# Fitting a nanobody to a DUF2787 protein

This site on a bacterial DUF2787 domain-containing protein posed a mixed chemical problem. Leucines and a tryptophan offered a greasy surface to cover, while nearby polar side chains and loop backbone called for well-placed hydrogen-bond partners. All structures and binding outcomes described here were computed, and none was measured.

The target sequence: MSQLTFATSTLPISHKLHDLLNEQFRASSLSSPALEGQLLLVFHFRDKAYSAENGGFHPVEIALSKMADAWHIDYLTEFAYFGHPYPELERCLDFDFQREEFFAAYQGWHPIKGSHEAQSLYQLWEHNFLAYVEMGVFDDITLR

The starting nanobody: EVQLVESGGGLVQAGGSLRLSCVASGIILNDFWLAWYRQPPGNERDWVATILGGLTFYADSVKGRFTVSRDNAKNTLYLQMNSLEPEDTATYYCWDYMLDIWGQGTLVTVSS

Residues are numbered sequentially along each chain, not by an antibody scheme. Each candidate was built on, and compared with, the best design so far, called the working design.

## CDR1 and CDR3, from helix to loop

The nanobody changes F32->L + L99->P gave a large predicted gain and became the working design. In CDR1, L32 kept the phenylalanine's contacts with target L121, L124 and W125, though not L93. In CDR3, L99 had lacked a steady partner, whereas P99 lay against target G56 and F57 and formed a backbone hydrogen bond with G56. Binder N30 and D31 also gained hydrogen bonds to target Y132 and N128, respectively. Neither change could be credited alone.

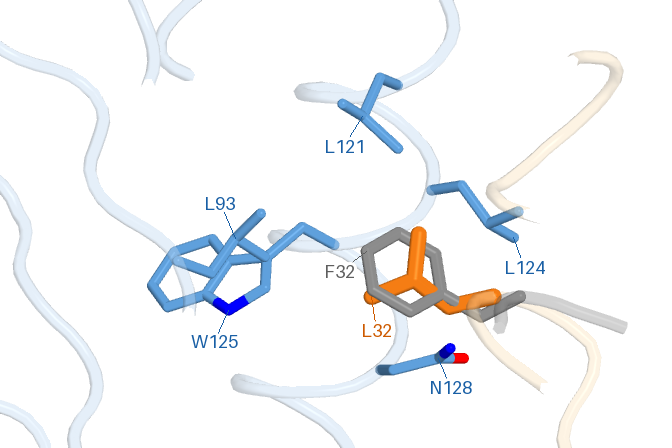
F32->L beside target L121, L124 and W125, with the old side chain gray, the new one orange and target residues blue. In every panel, a dashed line is a polar contact in that particular model; the discussion ignores those that don't recur across predictions.

With D31->Y + M98->I, computed binding went down sharply. Y31 still touched target L124 but lost the aspartate's bond to N128. The branched I98 kept target F57 and Y132 but no longer reached H58, as the longer, more flexible methionine had.

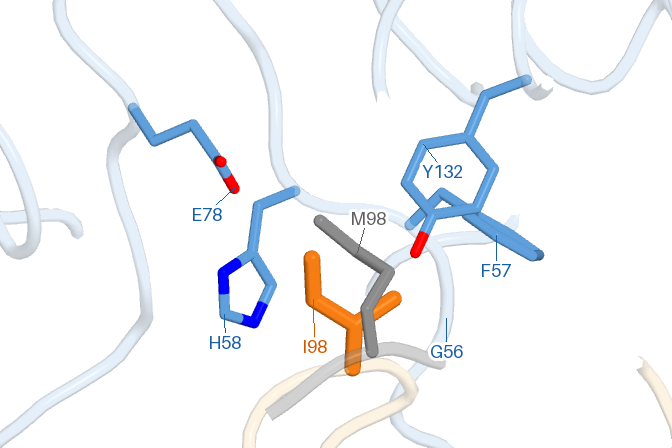
M98->I near target F57, H58 and Y132.

## CDR2 and its neighbouring loops

The candidate F57->V + P99->G was a far poorer predicted binder. The binder's own F57, in CDR2, had rested on target Q107, and P99 on target G56 and F57. No reliable pose emerged, so a cost from trading rigid proline for flexible glycine was only a possibility.

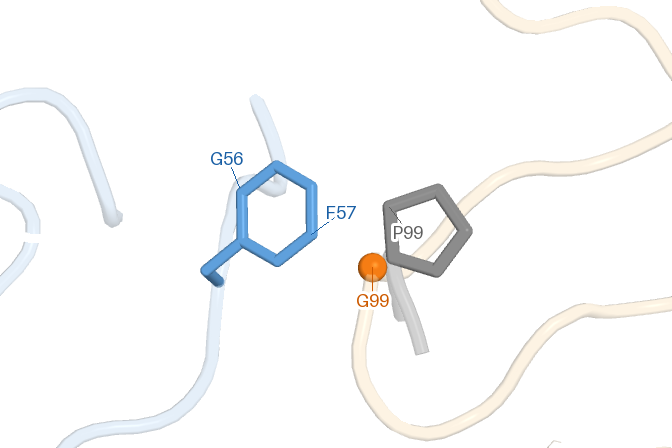
P99->G with target G56 and F57.

N30->S + F57->N left predicted affinity about level and was not kept. S30 lost the hydrogen bond to target Y132, while N57 still met target Q107. Apparently neither that bond nor the aromatic ring was essential.

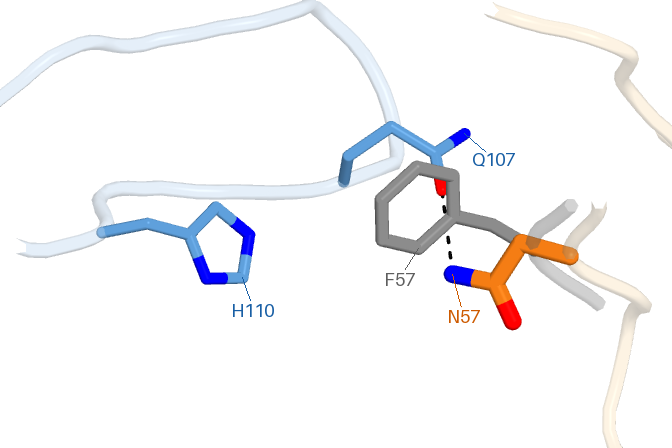
Binder F57->N beside target Q107 and H110.

After N30->I + G53->T, the modelled interaction got much weaker. I30 exchanged the bond to target Y132 for contact with L124 and a backbone bond to N128. T53 pressed on target S120 and L121, where glycine had only grazed the helix. Binder L29 gained contacts, but D31 lost its hold on target L124 and N128, suggesting a costly rearrangement of CDR1.

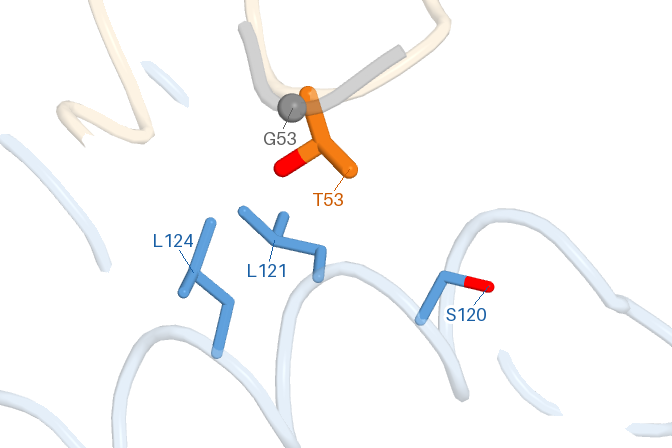
G53->T against target S120, L121 and L124.

## The hydrophobic patch and the loop beside it

W33->L + P99->Y brought a large predicted loss. W33 had covered target C92, L93, A104 and A105, and P99 had fitted against target G56 and F57. The candidate could not be placed with confidence, leaving the cause unresolved.

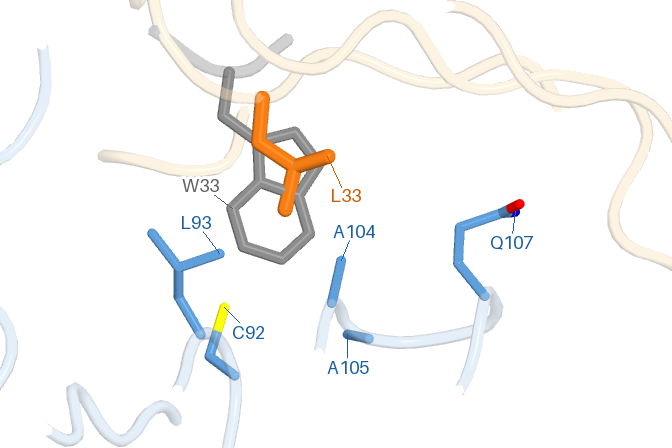
W33->L with target C92, L93, A104 and A105.

Predicted affinity was much lower with D31->E + M98->G. Glutamate kept the charge but, one carbon longer, lost the bond to target N128 and only brushed L124. Glycine gave up methionine's packing on target F57 and H58 and scarcely reached Y132, probably leaving that surface poorly filled.

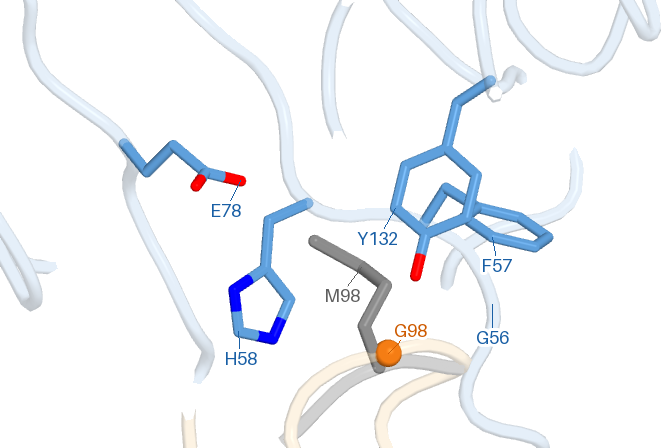
M98->G near target F57, H58 and Y132.

F57->G + P99->R made the modelled interaction far weaker. G57 only skimmed target Y106 and Q107, and R99 found no steady partner to replace proline's contacts. The pose shifted, and new contacts, including a hydrogen bond from binder E44 to target H84, came with the loss of CDR1's bonds to target N128 and Y132.

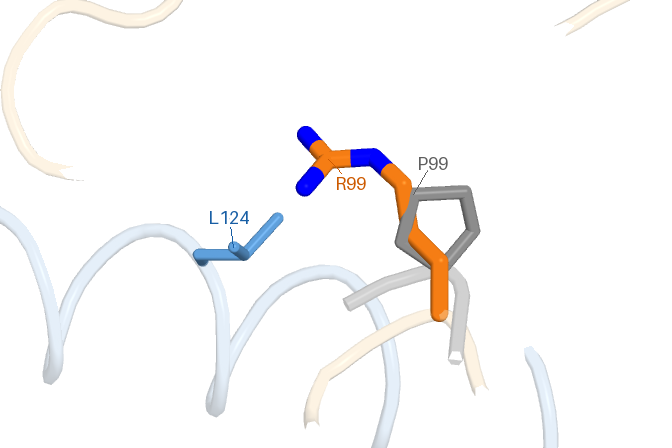
P99->R with target L124, the old binder laid onto the new pose.

For L32->W + D100->F, computed binding went far down. L32 had nestled against target L121, L124 and W125, and D100 had hydrogen-bonded to target Y50 and H58. Tryptophan may have been too bulky, and a phenylalanine side chain cannot make those bonds, but there was no dependable pose to check either idea.

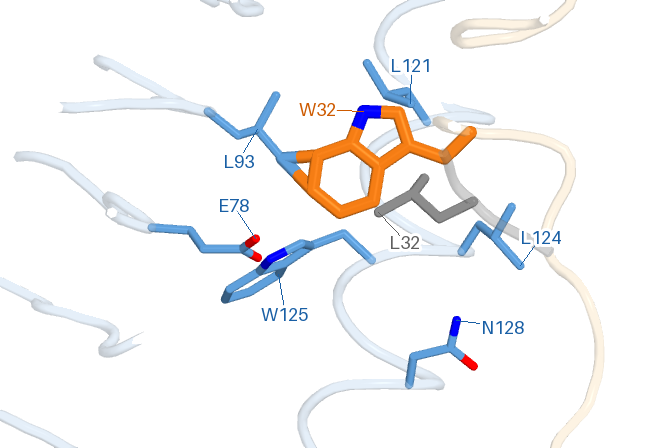
L32->W among target L93, L121, L124 and W125.

## Polar partners on the loop and helix

D100->E alone made no appreciable difference to computed binding, and the working design kept aspartate. The longer acid preserved the hydrogen bonds to target Y50 and H58. The backbone bond to target G56 passed from binder P99 to E100, and M98 gained one to target Y132.

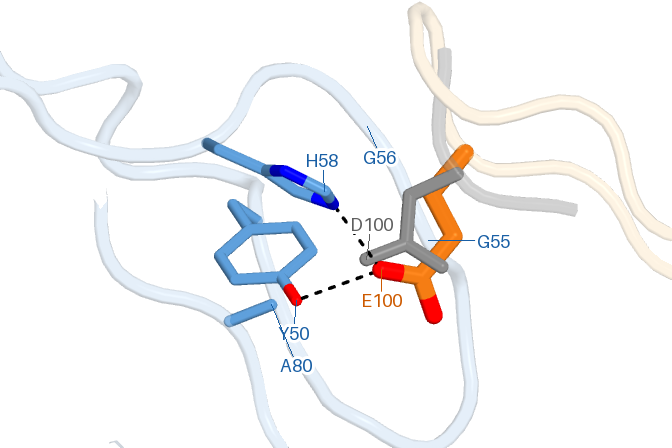
D100->E beside target Y50, G56 and H58.

L32->Y + G53->L produced a much poorer predicted binder. Y32 touched the same helix residues as leucine, and L53 leaned on target L121 and L124, which glycine had hardly reached. Yet binder N30 switched partners and D31 lost target L124 and N128. The added bulk may have displaced CDR1.

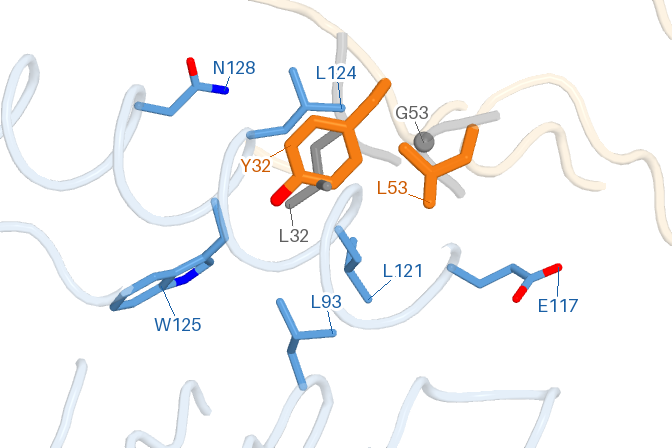
L32->Y + G53->L near target L121, L124, W125 and N128.

D31->E + Y97->P led to a large predicted loss. E31 again failed to bond with target N128. P97 retained the backbone bond to target H58 but gave up tyrosine's packing on H58 and E78 and its hydrogen bond to E78. Binder D100 also lost its bond to target H58, so both loops shed polar contacts.

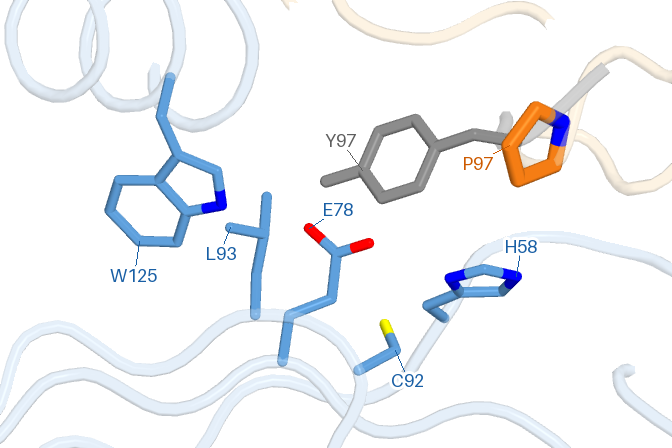
Y97->P with target H58, E78, C92 and L93.

With P99->H + D100->K, predicted affinity was far lower. The pair removed the proline lying on target G56 and F57 and reversed the charge facing target Y50 and H58. Lysine cannot accept hydrogen bonds as aspartate does, though without a trustworthy pose that explanation stayed tentative.

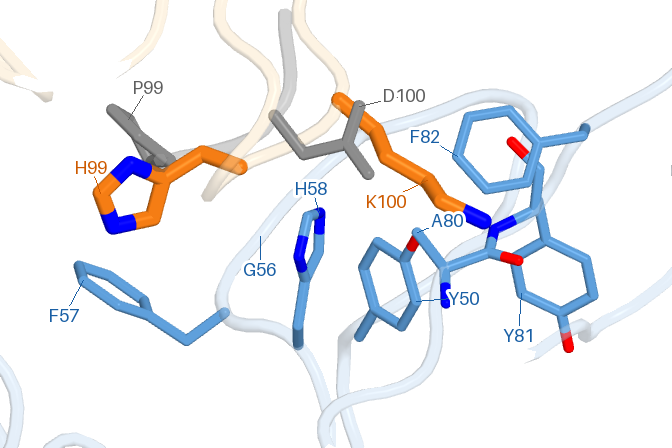
P99->H + D100->K near target Y50, G56, F57 and H58, the variant laid onto the earlier design's pose.

## The strands and the adjoining loop

W33->M + D100->E made the modelled interaction much stronger, and both changes entered the working design. M33 kept only target L93 from tryptophan's broad footprint. E100 held target Y50 and H58, touched G55 and took over the backbone bond to G56, while framework Y37 gained a hydrogen bond to target Y106. Since D100->E alone had been neutral, the gain pointed to methionine, by itself or together with glutamate. A slimmer, flexible side chain perhaps let the surfaces settle together.

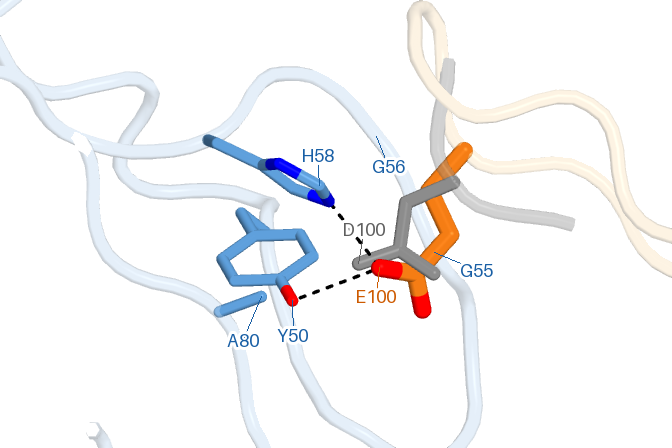
D100->E beside target Y50, G55, G56 and H58.

Y97->E gave a better predicted binder and was carried forward. E97 kept the backbone bond to target H58 but lost tyrosine's packing on H58, C92 and L93 and its hydrogen bond to E78. It also lay against target E78, where like charges should repel. The contacts did not explain this gain.

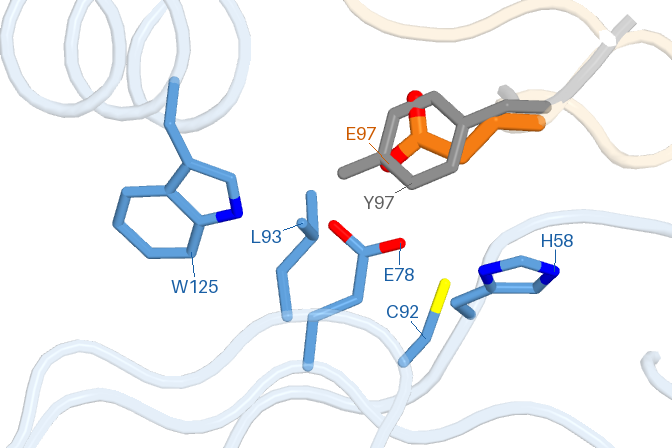
Y97->E near target H58, E78, C92 and L93.

Computed binding went down steeply with G53->E + E100->Y, and the pair was dropped. One change put a charge where glycine had sat near the greasy target L121 and L124. The other removed the acid bonded to target Y50 and H58. Either could have hurt, and the pose was too uncertain to say which.

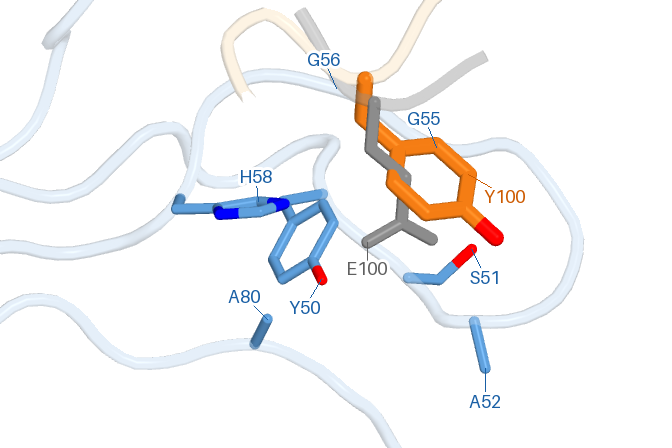
E100->Y with target Y50, G55, G56 and H58.

## The whole interface

The best design carried F32->L + W33->M + Y97->E + L99->P + D100->E. Its predicted affinity was far higher than the starting nanobody's, and its interface was modelled with confidence.

Its sequence: EVQLVESGGGLVQAGGSLRLSCVASGIILNDLMLAWYRQPPGNERDWVATILGGLTFYADSVKGRFTVSRDNAKNTLYLQMNSLEPEDTATYYCWDEMPEIWGQGTLVTVSS

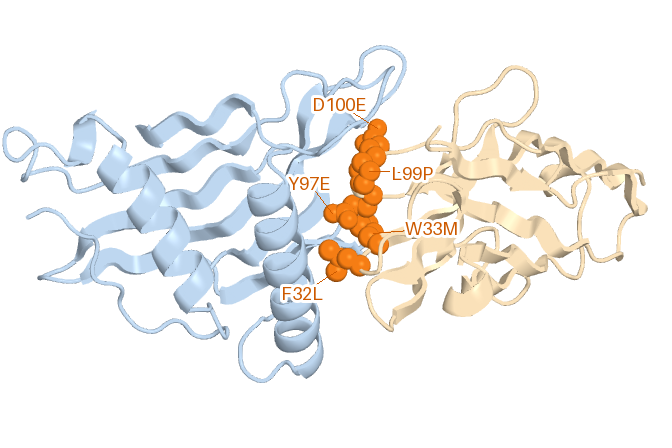
The final complex, with the target pale blue, the binder pale orange and side chains that differ from the start as orange spheres.

Against target L93 and the helix, the predictions favored moderately sized aliphatic side chains, leucine at binder position 32 and methionine at 33. They also favored aspartate at 31, as every candidate that lost its bond to target N128 was a much poorer predicted binder. Along the target loop, they favored M98 and P99 for packing on target F57, and an acid at 100 for target Y50 and H58. Glutamate outdid tyrosine at 97 for unclear reasons. Framework Y37 and W47 covered target Y106 but were never varied, and binder positions 30 and 57 tolerated small polar residues.

The predictions disfavored aromatics at 32, larger residues in place of G53, replacements for M98 or P99, and aromatic or positive side chains at 100. Those warnings all came from paired changes, so the cost of each on its own remained uncertain.